# Fitting a helical minibinder to a GAF domain protein

The site posed a problem of mixed chemistry: exposed hydrophobic side chains, mostly on helices, lay among acidic and basic ones. A binder had to cover the greasy surface without stranding charges away from water or a partner. The target was a GAF domain-containing protein from Gammaproteobacteria, and the 79-residue minibinder faced it with helices 1 and 3.

Target sequence: MIDTLLRRELNAVEIASYQARGATEVFLAIDKSLQRMVGHRLLTILTYDDTMSAAMRLYSSQPKIYPAGISDPIVSSSWADQLLRHGQPYVGNCAADLDRVFAYHDRLASLKLGSVVNMPIRWRGKVKGTLNMLDGEGHYTALDIDAVKAIAHMALPALLDG

Starting binder: MSRRRRRELMYYANAIMQYFQQALEKAPPEERAKILEKYEEARESLAKTFPKEAELVYAIFEAFLEYFEVLLKFLEKEE

Predicted complex (target, then binder):
Amino acid sequence: MIDTLLRRELNAVEIASYQARGATEVFLAIDKSLQRMVGHRLLTILTYDDTMSAAMRLYSSQPKIYPAGISDPIVSSSWADQLLRHGQPYVGNCAADLDRVFAYHDRLASLKLGSVVNMPIRWRGKVKGTLNMLDGEGHYTALDIDAVKAIAHMALPALLDG
Amino acid sequence: MSRRRRRELMYYANAIMQYFQQALEKAPPEERAKILEKYEEARESLAKTFPKEAELVYAIFEAFLEYFEVLLKFLEKEE
Repeated sequence: MIDTLLRRELNAVEIASYQARGATEVFLAIDKSLQRMVGHRLLTILTYDDTMSAAMRLYSSQPKIYPAGISDPIVSSSWADQLLRHGQPYVGNCAADLDRVFAYHDRLASLKLGSVVNMPIRWRGKVKGTLNMLDGEGHYTALDIDAVKAIAHMALPALLDG
Repeated sequence: MSRRRRRELMYYANAIMQYFQQALEKAPPEERAKILEKYEEARESLAKTFPKEAELVYAIFEAFLEYFEVLLKFLEKEE
């Protein structure tokens, strides 16, 4: 049952958060939880400045080929507006969908990415961060978006605590 | 915040979350709004106990509120 799995994964992230010495250990627990629940080949957690002019990558599940600590400018688009201004999740299920929302790098070619989930993490009515999962084509077609939302928001205290 | 103070905060927060999850699961639909009012009261009480960490308390409670909203959607489908 989805509720039982979600409850177990929430508890696992909560325990890890209790024991964590910093934000990265919380993000790692969320990464592992979402790997068990839905799967991903790349997971990132980003934070945004107050002007929404740039995104900072705080976490990457693939640190050697897609490292954390990189700040990228935010290009205005209807996708960025829906995700960051309106706080609406995005799910893309094919390479064309992915190309519209993800700046691809040659070093990621071995991952064969073709689907994406962008989950906004909201704080007091604003998007404070996003959790992003990528996988092969069609992987997120039957996604339980509410379960992802619940787990992703467990990052919120770590995003604010620094 | 010391590691001991952080562990103490997380201990109480965890106990509170387990309590409210069970309360929401057991309560009839008409009582859920009152349970969520008590959740807000628990947030304020915990923030008073850990005043230097009040913003962290609020963030923890907001994160779990997202989960509780998902839980309530699930419970409504089963009813």

All structures and binding outcomes here were computed predictions, with nothing measured. Each step was made on, and compared with, the baseline, meaning the best design up to then.

## 1. M10Y

M10Y probably improved binding and became the baseline. Like the methionine, Tyr10 in helix 1 lay against target Ser17 and Tyr18. Binder Arg6 gained a hydrogen bond to the target's Ser17 backbone, while binder Gln21 and Tyr67 lost contacts. The rigid ring may have seated this end of the helix better.

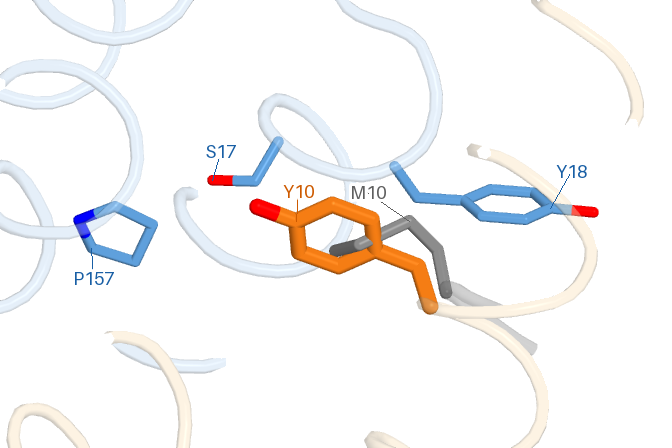
M10Y beside target Ser17, Tyr18 and Pro157, with the old side chain gray, the new one orange and target residues blue. Throughout, dashed lines are the polar contacts of just the one model drawn; the text counts only contacts that most of the models share.

## 2. E66D

Following E66D, the complex showed greatly impaired predicted binding, and the change was dropped. Glu66 in helix 3 had rested against target His153, whereas aspartate hydrogen-bonded to it. Binder Arg6 and Arg7 lost their contacts with target Ser17 and Tyr18. The new bond perhaps could not offset aspartate's shorter reach and lower helix propensity.

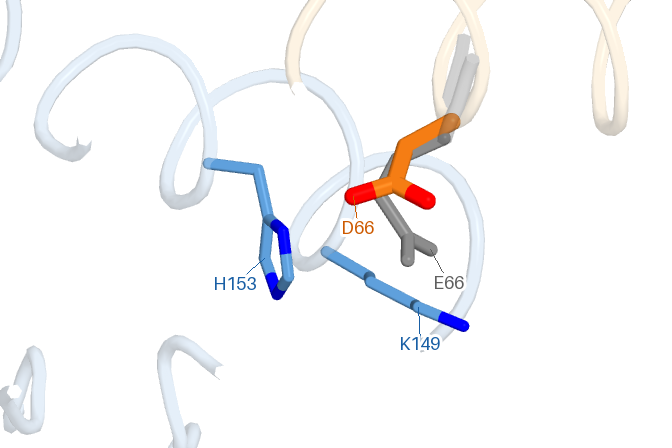
E66D near target Lys149 and His153.

## 3. V70A and K73E

Our model suggested that V70A with K73E severely hindered recognition, so neither was kept. In helix 3, Val70 had touched target Ile2 and Asp146, and Lys73 had formed a salt bridge with Asp146. The variant could not be placed reliably. Lost hydrophobic bulk, repulsion between acids, or both could have been responsible.

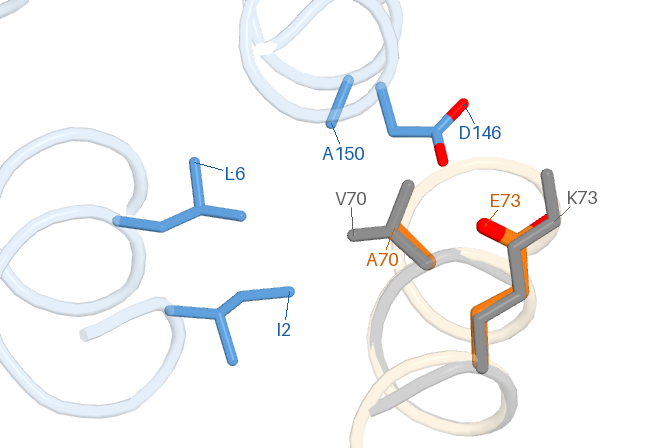
V70A and K73E laid onto the baseline pose, near target Ile2, Leu6, Asp146 and Ala150.

## 4. A63S

Within the binder, A63S did not appreciably alter predicted affinity and was set aside. Alanine and serine both met target Met154 from helix 3, suggesting room for a small hydroxyl group but no reward for it.

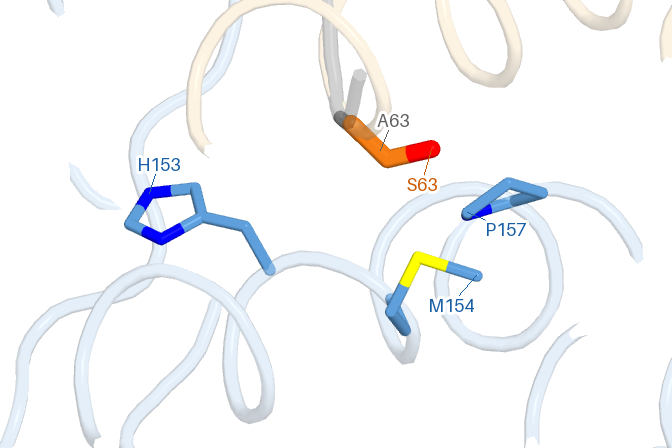
A63S near target His153, Met154 and Pro157.

## 5. R6K and E62D

R6K with E62D probably impaired binding, and the baseline stood. Lys6 preserved the salt bridge to target Asp161 but lost arginine's hydrogen bond to the Ser17 backbone. In helix 3, Asp62 hydrogen-bonded to target Trp123 but no longer reached Leu156, and binder Tyr58 and Ala59 lost contact with that tryptophan. Both changes conserved charge, so shape or reach seemed to matter at one position or both.

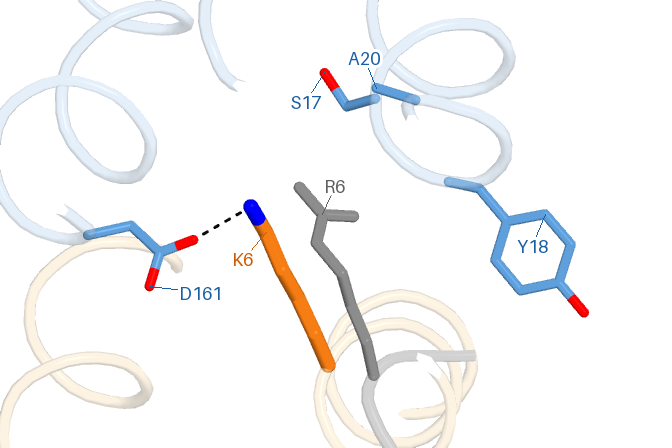
R6K near target Ser17, Tyr18, Ala20 and Asp161.

## 6. N14Y and Q18H

Following N14Y and Q18H, the complex showed improved predicted binding, and both entered the baseline. Binder Asn14 had touched only target Glu14, while tyrosine also reached target Tyr18. Binder Gln18 had lacked a lasting partner, whereas histidine hydrogen-bonded to target Glu14. Either the broader ring surface or the new polar bond could have explained the gain along helix 1.

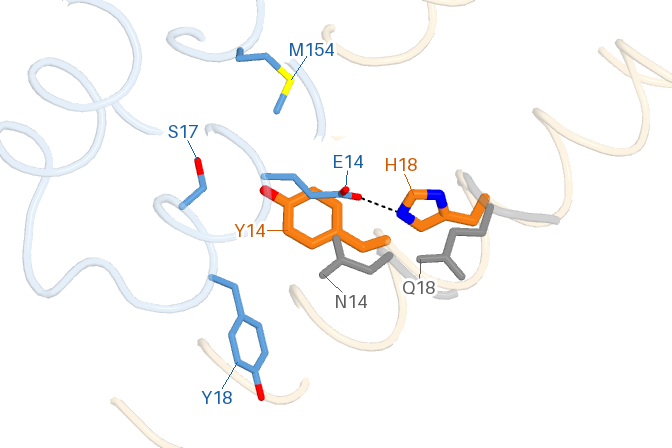
N14Y and Q18H near target Glu14, Ser17, Tyr18 and Met154.

## 7. Y11L

Our model suggested that Y11L left recognition about the same, and it was not adopted. Tyr11 in helix 1 had only grazed target Tyr18. Leucine made fuller contact, apparently too peripheral to matter.

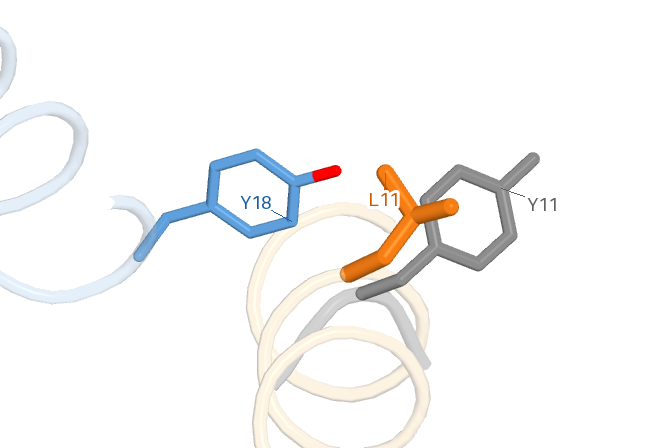
Y11L beside target Tyr18.

## 8. R6L and F74W

Together, R6L and F74W sharply decreased the binder's predicted affinity and were discarded. Arg6 had hydrogen-bonded to the target backbone at Ser17 and Ala20, which leucine's side chain could not do. In helix 3, Phe74 had touched target Ile2, and tryptophan added Asp3 and Leu6. The lost hydrogen bonds offered one explanation, although the bulkier ring could also have disturbed the fit.

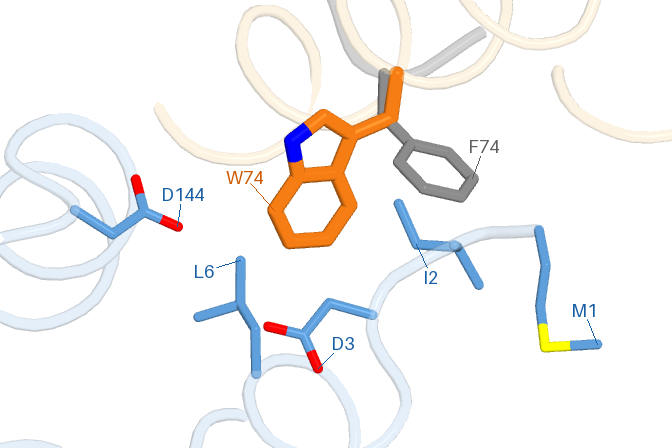
F74W near target Met1, Ile2, Asp3, Leu6 and Asp144.

## 9. Y10D and E66D

Y10D with E66D probably impaired binding severely, and neither was retained. Tyr10 had by then only brushed target Tyr18 and Pro157, while Glu66 lay against target His153. No dependable arrangement emerged for the variant. E66D alone had already been costly in step 2, so the effect of an acid at position 10 remained unknown.

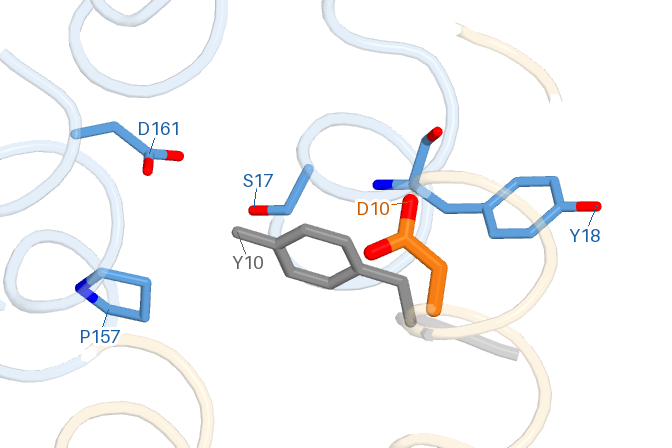
Y10D laid onto the baseline pose, near target Ser17, Tyr18, Pro157 and Asp161.

## 10. Y14F and Y67F

Following Y14F and Y67F, predicted binding was essentially unchanged, and the tyrosines stayed. Binder Phe14 kept target Glu14 and Tyr18 and added Ser17. In helix 3, Phe67 gave up a hydrogen bond to target Arg7 but touched Leu6 and Ala150 as well as Leu10. The hydroxyls seemed dispensable, though opposing effects could have cancelled.

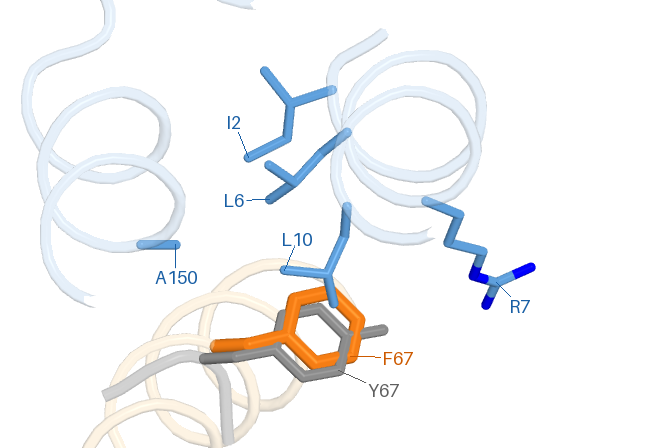
Y67F near target Ile2, Leu6, Arg7, Leu10 and Ala150.

## 11. Q21E and E66Q

Our model suggested that Q21E with E66Q enhanced recognition, and the pair joined the baseline. Gln21 in helix 1 had scarcely reached target Arg7, whereas glutamate lay against it and formed a salt bridge. Gln66 preserved glutamate's length and its contact with target His153. The new charge pair was a plausible cause, but neither change was tried alone.

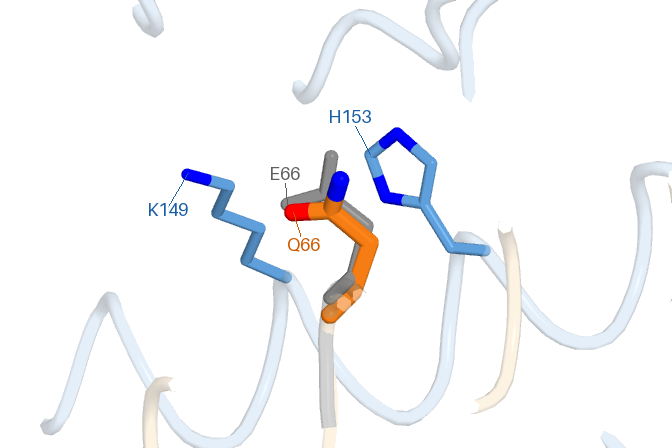
E66Q near target Lys149 and His153.

## 12. R3W and V70K

In combination, R3W and V70K greatly decreased the binder's predicted affinity and were rejected. Arg3 in helix 1 had hydrogen-bonded to the target's Gln19 backbone despite the like charge of nearby target Arg21. Val70 had touched target Leu6 and Asp146. The model could not settle the variant on the target, perhaps through loss of that bond or a charge placed beside the leucine.

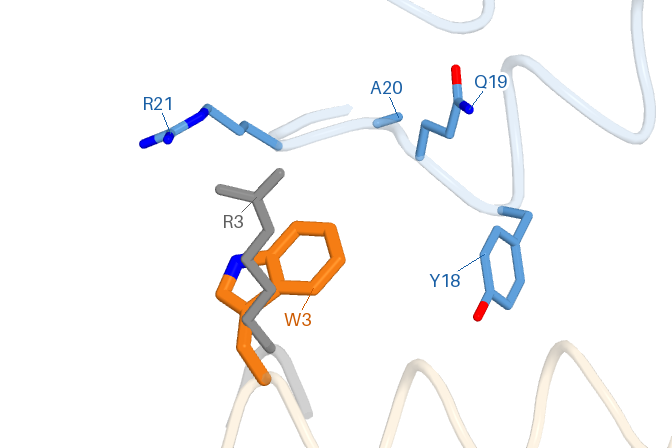
R3W laid onto the baseline pose, near target Tyr18, Gln19, Ala20 and Arg21.

## 13. Y58W and F74H

Y58W with F74H probably made little difference to binding and was not carried forward. Both rings at position 58 in helix 3 met target Trp123. His74 kept target Ile2 and exchanged Met1 for Asp3, while binder Glu55 lost its salt bridge to target Arg124. These outer positions appeared to accept alternative rings.

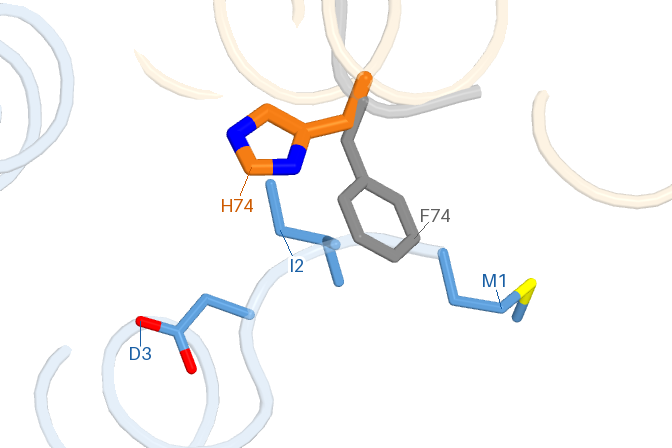
F74H near target Met1, Ile2 and Asp3.

## 14. E21L and Y67H

Following E21L and Y67H, the complex showed far weaker predicted binding, so the baseline held. Leu21 forfeited the salt bridge to target Arg7 and only skimmed Leu10. His67 kept target Leu6 and Leu10, traded Ile2 for Ala150 and Ile151, and hydrogen-bonded to the Ala150 backbone. The missing charge pair, a polar ring in hydrophobic surroundings, or both may have outweighed those gains.

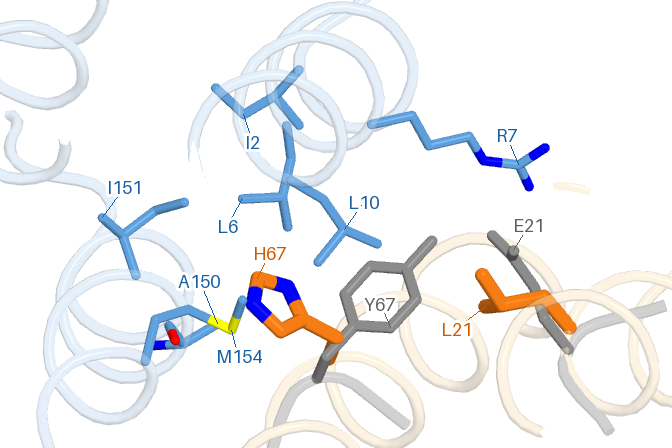
Y67H and E21L near target Ile2, Leu6, Arg7, Leu10, Ala150, Ile151 and Met154.

## 15. F64L and Q66E

Our model suggested that F64L with Q66E scarcely affected recognition, and neither was adopted. Leu64 in helix 3 kept phenylalanine's contact with target Met154 but lost Glu14. Position 66 met target His153 as either amide or acid.

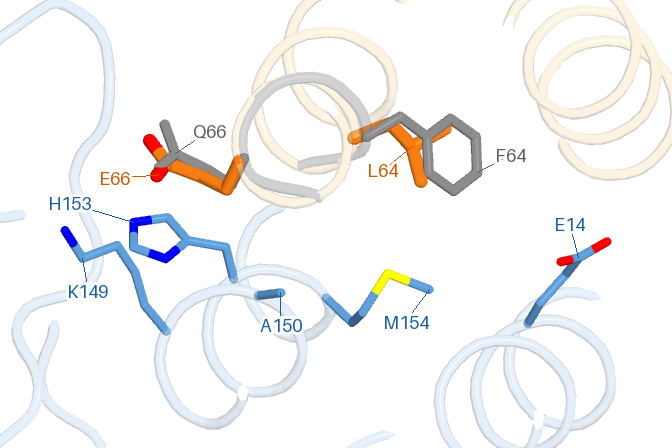
Q66E and F64L near target Glu14, Lys149, Ala150, His153 and Met154.

## 16. F64L

Alone, F64L left the binder's predicted affinity about the same, and Phe64 remained. Leucine again lost target Glu14 and kept Met154, which binder Tyr14 also reached, possibly compensating. Comparison with step 15 suggested that charge at position 66 mattered little, indirectly supporting Q21E as the source of the gain in step 11.

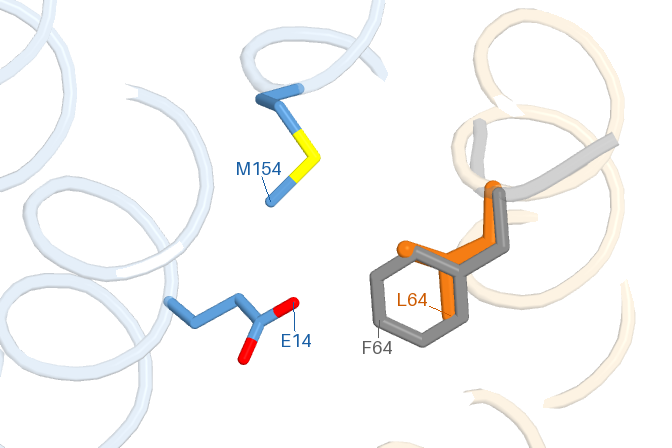
F64L near target Glu14 and Met154.

## What the predictions favored

The best design came from step 11 and carried M10Y, N14Y, Q18H, Q21E and E66Q. Its modelled interface was confident, and its predicted binding was far better than at the start.

Final binder: MSRRRRRELYYYAYAIMHYFEQALEKAPPEERAKILEKYEEARESLAKTFPKEAELVYAIFEAFLQYFEVLLKFLEKEE

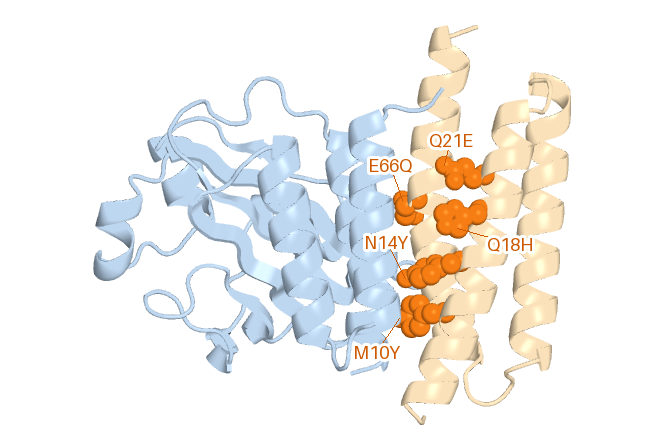
The final complex, with the target pale blue, the binder pale orange and side chains that differ from the start as orange spheres.

On helix 1, the predictions favored tyrosine at position 10 and an aromatic ring at 14, near target Ser17 and Tyr18. Polar partners accompanied them: binder Arg3 and Arg6 for the target backbone, His18 for target Glu14, and Glu21 for target Arg7.

On helix 3, the favored design covered target Trp123, Met154, Leu156 and Pro157 with residues 58 to 64, including a small side chain at 63 and phenylalanine or leucine at 64. Position 66 suited glutamine or glutamate beside target His153. An aromatic hydrophobe at 67 and Val70 met target Leu6, and Lys73 paired with target Asp146.

The clearest thing to avoid was aspartate at 66. Pairs that replaced Arg3, Arg6, Glu21, Val70 or Lys73, or put histidine at 67, also lowered predicted binding, though no single change could be blamed. Overall, the predictions favored keeping side-chain reach, hydrophobic cover and matched charges, and an added contact alone was no assurance of a gain.